# Tuning a minibinder against a Rathayibacter DUF3263 protein

Target, a DUF3263 domain-containing protein from an unclassified Rathayibacter: MTAPKNERPPAPTPREMIELEASFPDRSKRLNVDGRLLTHSDVVRERWGLSETRYWERLFHALGYQMQACLDVNPEVTYRLLGVAARRKKSRADRSMAGLA

Starting minibinder, 94 residues: MEKLTFEDLKNPDVRKAFEFLKELLPDEPEEKVLQHLSQLRGLVKSPFYSEEVARNMVEFIVINHGDPEIREKMKKSGEFEEFLKELEKVFKNE

The predicted pose of the binder on its target:
Amino acid sequence: MTAPKNERPPAPTPREMIELEASFPDRSKRLNVDGRLLTHSDVVRERWGLSETRYWERLFHALGYQMQACLDVNPEVTYRLLGVAARRKKSRADRSMAGLA
Amino acid sequence: MEKLTFEDLKNPDVRKAFEFLKELLPDEPEEKVLQHLSQLRGLVKSPFYSEEVARNMVEFIVINHGDPEIREKMKKSGEFEEFLKELEKVFKNE
Repeated sequence: MTAPKNERPPAPTPREMIELEASFPDRSKRLNVDGRLLTHSDVVRERWGLSETRYWERLFHALGYQMQACLDVNPEVTYRLLGVAARRKKSRADRSMAGLA
Repeated sequence: MEKLTFEDLKNPDVRKAFEFLKELLPDEPEEKVLQHLSQLRGLVKSPFYSEEVARNMVEFIVINHGDPEIREKMKKSGEFEEFLKELEKVFKNE
């Protein structure tokens, strides 16, 4: 039996991302994980090895193309995130998100 | 499961809302337009409904699936408010 090199963590699912956002109603919140106070960025990196930028790209893609999956998890959080997307509506960011599909 | 089906388009009020949304999404298959309408129905029936939330949702749908020129049209006309009234008429009292 071999011990193959560790694979990349699986990509976050819409459920996982919406559940994470439910734990961070705003970015000043810190999550207590075994006595450590972790920022949103810390948690994202620990769980999926992603930067905040890459995480948000995946989250906004899910909102755009898997919206029902997001709504099925938590409609209130999903609707809040649509407001976040609206406030971040710069043509470049919107084109980048739509183009990354 | 509260998804709308093509059978629901037999109701002329549902059809009217569907046709308005279809105009915003000219390149989308009708099945996808119906899916978006179902999601708006869920919003209207929810305790989180407000004009602002509905605007955010429709604008995001149009950004991802529609044409930027149509987005500008929405900002300039009262058609969005008329659409919201139609959604409320049709879905609040199901």

The site was a largely hydrophobic helical surface including target Met67, Leu71, Tyr79 and Leu82, which the binder met with helices 3 and 4 and the loop between them. Target residues are labelled as such below, and all others are the binder's. Every structure and outcome here was computed, and none was measured.

## 1. Gln39Arg/Asn56Lys/Glu59Asp/Asn64Thr

Gln39 in helix 3 lay against target Met67 and Leu71. In helix 4, Asn56 touched target Leu82 and Gly83, Asn64 made a backbone hydrogen bond to target Tyr65, and Glu59 had no steady partner. The predicted outcome for target engagement was a large loss. No reliable bound arrangement emerged, perhaps because two positive charges arrived beside hydrophobic residues.

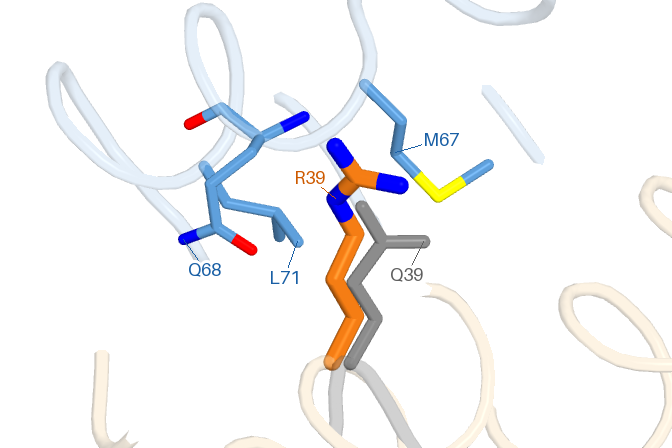
Gln39Arg overlaid on the earlier pose, with the old side chain gray, the new one orange, and target Met67, Gln68 and Leu71 blue. Only one of the repeated predictions is pictured each time, with dashes for its possible hydrogen bonds; the text counts only contacts that most of the models share.

## 2. Gln39Thr/Phe48His/Phe60Ile/Arg71Lys

Besides Gln39, this variant changed loop residue Phe48, which rested on target Glu76 and Tyr79, and helix 4's Phe60, which spanned target Leu63, Gly64, Met67, Leu82 and Ala85. Arg71 in helix 5 had no steady contact. With these mutations, the modelled hold loosened sharply. Thr39 kept its partners and His48 hydrogen-bonded to target Glu76, but Ile60 reached only target Gly64. Losing that broad ring was a plausible cause, though not an isolated one.

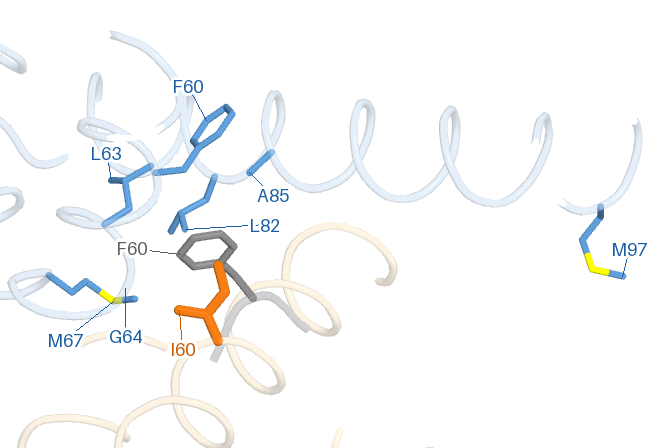
Phe60Ile with target Leu63, Gly64, Met67, Leu82 and Ala85.

## 3. Ile63Lys

Ile63 in helix 4 had no consistent target contact. The computed effect was strongly unfavorable for binding, and the binder could not be placed with confidence. The contacts did not explain this, although repulsion from nearby target lysines was possible.

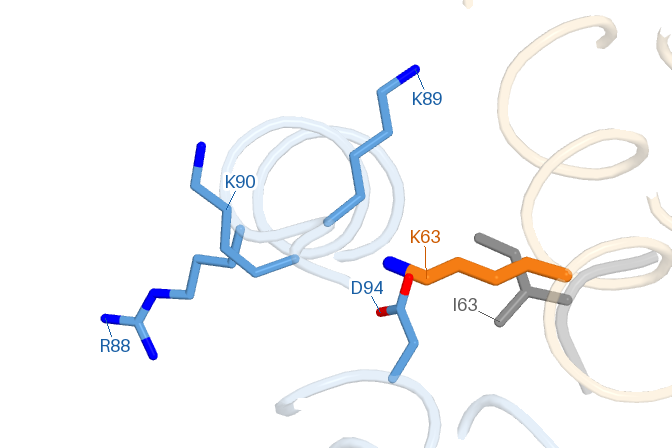
Ile63Lys overlaid on the earlier pose, with target Arg88, Lys89, Lys90 and Asp94.

## 4. Phe48Gln/Met57Lys/Ile61Trp/Arg71Trp

Phe48 and Arg71 changed alongside two helix 4 residues: Met57, which leaned on target Leu82, and Ile61, which grazed target Met67. The result was a large loss in predicted engagement. No dependable complex formed, possibly because polar side chains replaced hydrophobic contacts at 48 and 57.

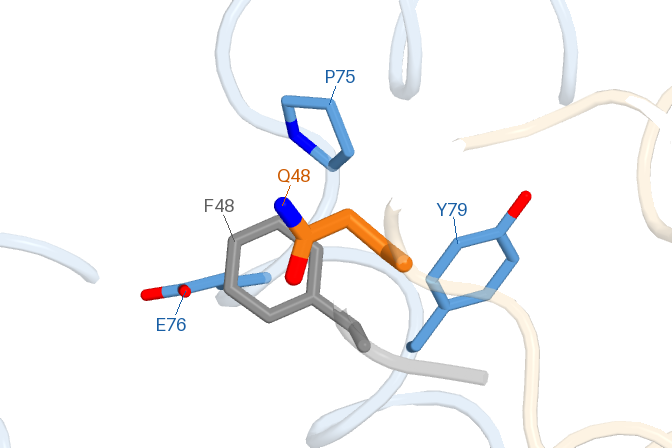
Phe48Gln with target Pro75, Glu76 and Tyr79.

## 5. Ile61Ala

Here Ile61, with its light touch on target Met67, changed alone. With alanine present, the hold was predicted to loosen. Ala61 made no steady contact, Phe60 lost target Met67, and Val53 moved from target Tyr79 to target Leu82. Isoleucine probably supported the surrounding packing.

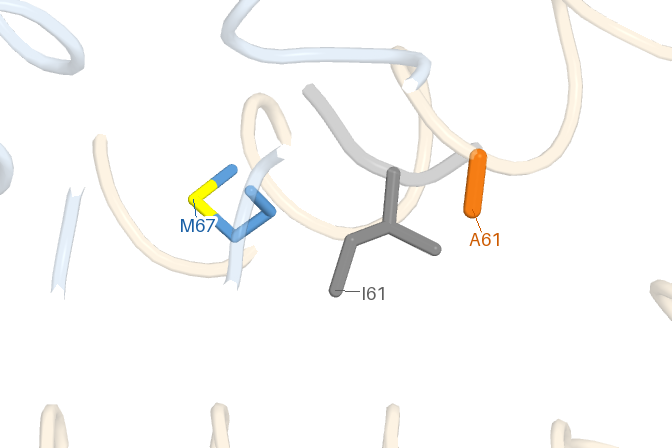
Ile61Ala with target Met67.

## 6. Gly42Leu

Gly42 in helix 3 only brushed target Tyr79. The modelled effect on binding was strongly unfavorable. Leu42 still only brushed that ring, so the contacts offered no explanation. There may have been too little room for a large side chain.

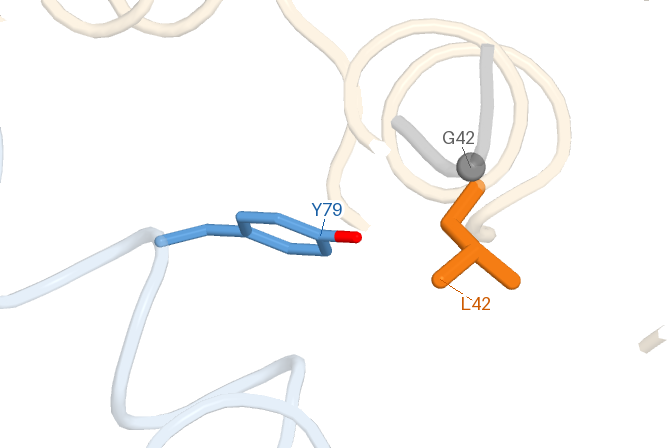
Gly42Leu with target Tyr79.

## 7. Gln39Asp

Gln39, resting on target Met67 and Leu71, now changed by itself. Predicted engagement fell steeply. Asp39 merely skimmed target Met67, Gln68 and Leu71. A shorter, charged side chain probably covered this greasy patch poorly and was costly to strip of water.

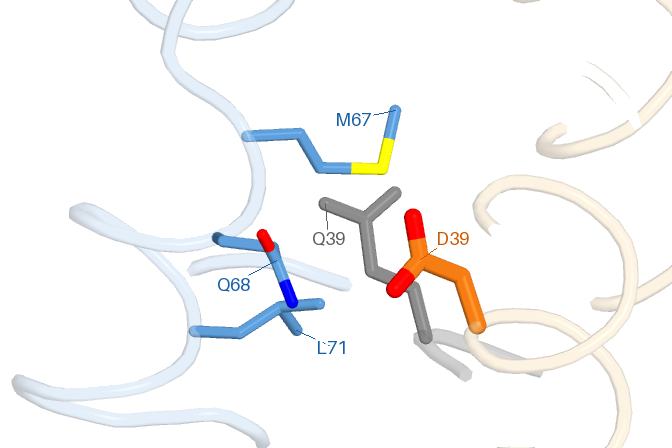
Gln39Asp with target Met67, Gln68 and Leu71.

## 8. Arg71Tyr

Arg71 in helix 5 had no lasting partner on the target. With tyrosine there, the computed hold tightened, and this became the best design so far, carrying Tyr71 forward. Tyr71 had no lasting partner either, so direct contact did not explain the gain. Removing a positive charge or settling the binder's own fold may have helped.

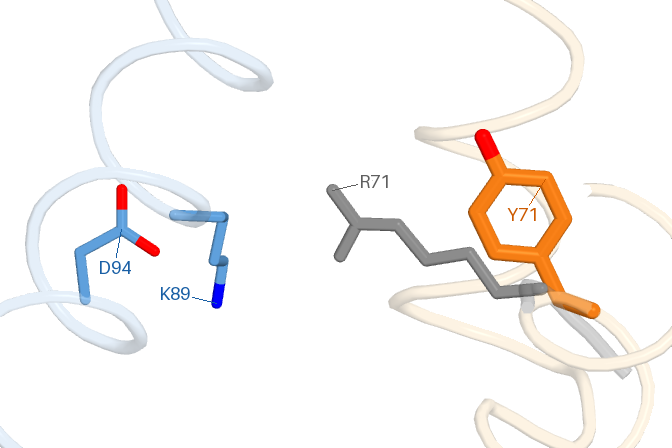
Arg71Tyr with target Lys89 and Asp94.

## 9. Phe48Arg/Val53Ile/Met57Phe/Ile63Ala

In the Tyr71 design, Phe48 and helix 4's Val53 both met target Tyr79, Met57 met target Leu82, and Ile63 lay against target Lys89. The predicted effect was strongly unfavorable. Arg48 formed a salt bridge with target Glu76 and Phe57 added target Met67, but the binder shifted, and positions 43 and 48 lost target Tyr79. The new ion pair apparently could not make up for the disturbed packing.

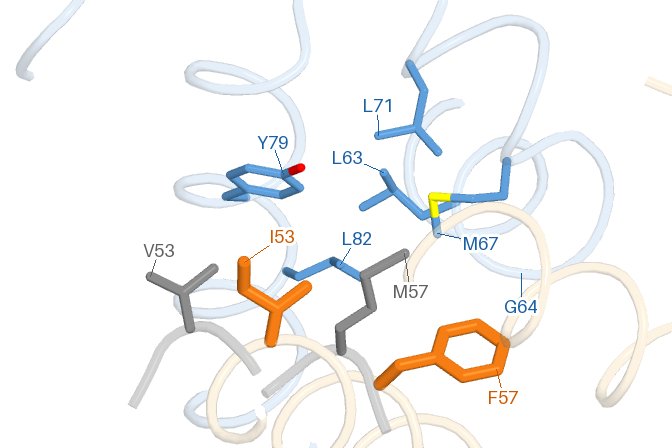
Met57Phe and Val53Ile with target Met67, Leu71, Tyr79 and Leu82.

## 10. Asn56Asp/Met57Phe/Phe60Glu/Ile63Leu

Asn56, Met57 and Phe60 converged on target Leu82, while Ile63 touched target Lys89. The outcome for modelled engagement was a large loss, with no trustworthy placement of the binder. Two carboxylates on the contact face of helix 4 were the likeliest trouble.

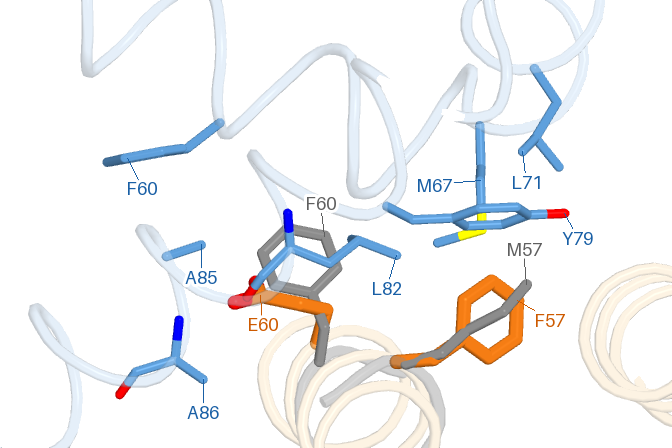
Phe60Glu and Met57Phe overlaid on the earlier pose, with target Met67, Tyr79, Leu82 and Ala85.

## 11. Phe48Gly

This mutation removed the loop ring that lay on target Glu76 and Tyr79. The predicted hold loosened greatly. Gly48 hardly reached target Tyr79 and the binder moved, with Gln39 losing target Leu71 and Phe60 losing target Leu82. Despite new contacts from Leu43, the ring seemed necessary to anchor the original orientation.

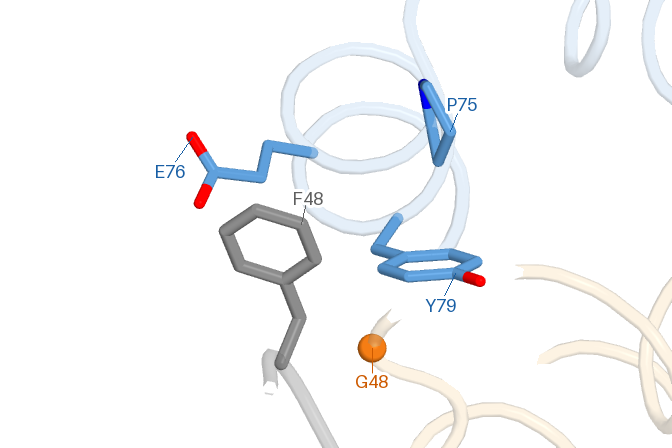
Phe48Gly with target Pro75, Glu76 and Tyr79.

## 12. Gly42Ser/Phe48Met/Asn56His/Ile61Val

Gly42 and Phe48 bordered target Tyr79, Asn56 touched target Leu82 and Gly83, and Ile61 grazed target Met67. The computed effect on binding was strongly unfavorable. Met48 covered target Pro75, Glu76 and Tyr79, while His56 lost target Leu82 and Asn64 lost target Gly64. These modest changes did not single out a cause.

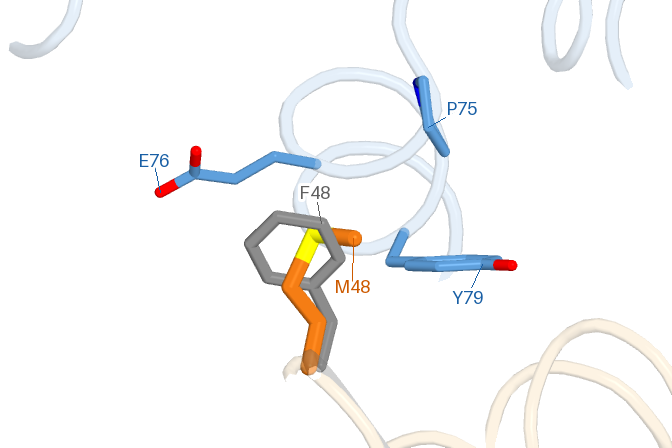
Phe48Met with target Pro75, Glu76 and Tyr79.

## 13. Lys32Ile/His36Tyr/Gln39Met/Ile70Lys

Gln39 touched target Met67 and Leu71 and hydrogen-bonded to target Gln68. Lys32 and His36 in helix 3 and Ile70 in helix 5 had no steady contacts. Predicted engagement improved, and all four mutations joined Tyr71 in the best design so far.

Met39 nestled against target Met67, Gln68 and Leu71, Tyr36 brushed target Gly64, and Ile32 and Lys70 found no partners. Met57 also gained target Tyr79, and Ile61 settled onto target Met67. Long, nonpolar methionine plausibly suited this patch enough to offset the lost hydrogen bond, but no variant tested it alone.

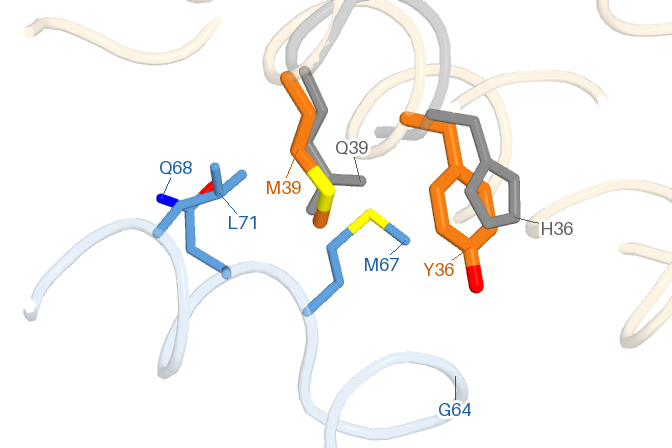
Gln39Met and His36Tyr with target Gly64, Met67, Gln68 and Leu71.

## 14. Tyr36Arg/Leu43Lys/Phe60Ile/Ile61Asp

Tyr36 skimmed target Gly64, helix 3's Leu43 met target Tyr79, and Ile61 met target Met67. The binder's Phe60 sat among target Phe60, Leu63, Gly64, Leu82 and Ala85. With all four replaced, the modelled hold weakened drastically. No credible complex remained, probably because three charges entered a hydrophobic face that had also lost a key ring.

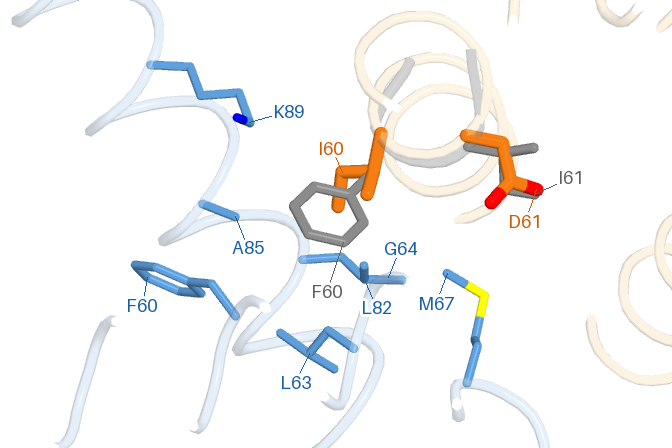
Phe60Ile and Ile61Asp overlaid on the earlier pose, with target Leu63, Gly64, Met67 and Leu82.

## 15. Val53Thr

Val53 rested against target Tyr79. The predicted effect was roughly neutral, and valine stayed. Thr53 had no steady target contact, suggesting that this one mattered little while Leu43, Phe48 and Met57 still met the same tyrosine.

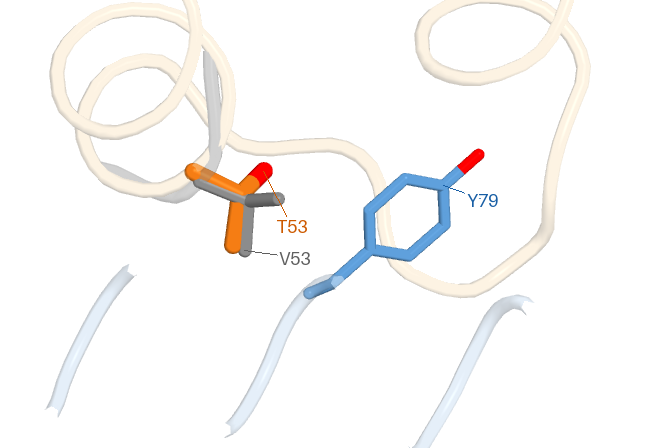
Val53Thr with target Tyr79.

## 16. Tyr36Phe/Ser46Leu/Asn56Asp/Phe60Leu

Tyr36 brushed target Gly64, loop residue Ser46 brushed target Tyr79, and Asn56 and Phe60 shared target Leu82. The computed outcome was a large loss of engagement, leaving no reliable pose. A charge at 56 and a smaller side chain at 60 were both reasonable suspects.

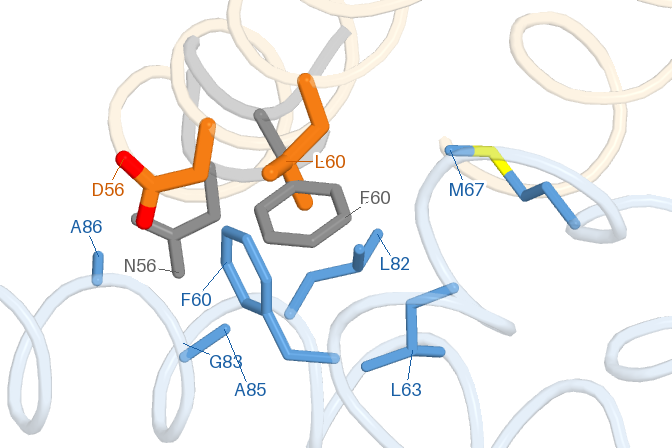
Phe60Leu and Asn56Asp with target Leu63, Met67, Leu82, Gly83 and Ala85.

## The final design and what the target wanted

Variant 13 was the best overall. It carried Lys32Ile/His36Tyr/Gln39Met/Ile70Lys/Arg71Tyr and was predicted to bind far better than the start.

Final sequence: MEKLTFEDLKNPDVRKAFEFLKELLPDEPEEIVLQYLSMLRGLVKSPFYSEEVARNMVEFIVINHGDPEKYEKMKKSGEFEEFLKELEKVFKNE

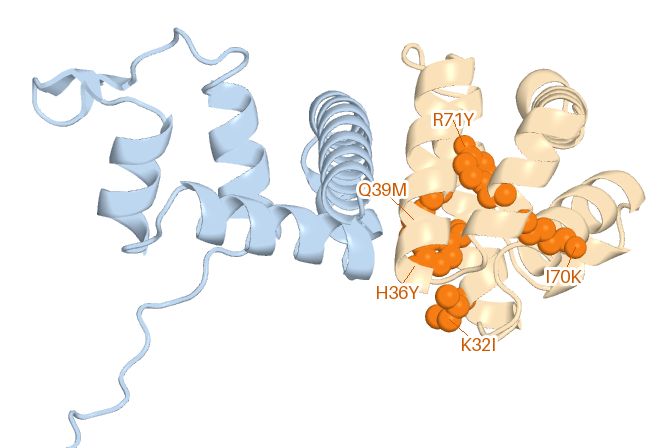
The final complex, with the target pale blue, the binder pale orange, and side chains that differ from the start as orange spheres.

The predictions favored a hydrophobic face with two aromatic anchors: Phe48 on target Glu76 and Tyr79, and Phe60 among target Leu63, Gly64, Leu82 and Ala85. Every variant replacing either fared far worse, though only Phe48 was changed alone. Around them, the favored design had a long, uncharged Met39 over target Met67 and Leu71, nonpolar Leu43, Met57 and Ile61, and neutral Asn56 on target Leu82. Ile63 lay against target Lys89, while His65, never varied, touched target Tyr65 and hydrogen-bonded to the backbone of target Gly64.

The predictions also preferred glycine to leucine at 42 and tyrosine to arginine at 71, and they tolerated threonine at 53. They argued against shrinking the anchors or Ile61, and against adding charge to the contact face, most clearly aspartate at 39 and lysine at 63.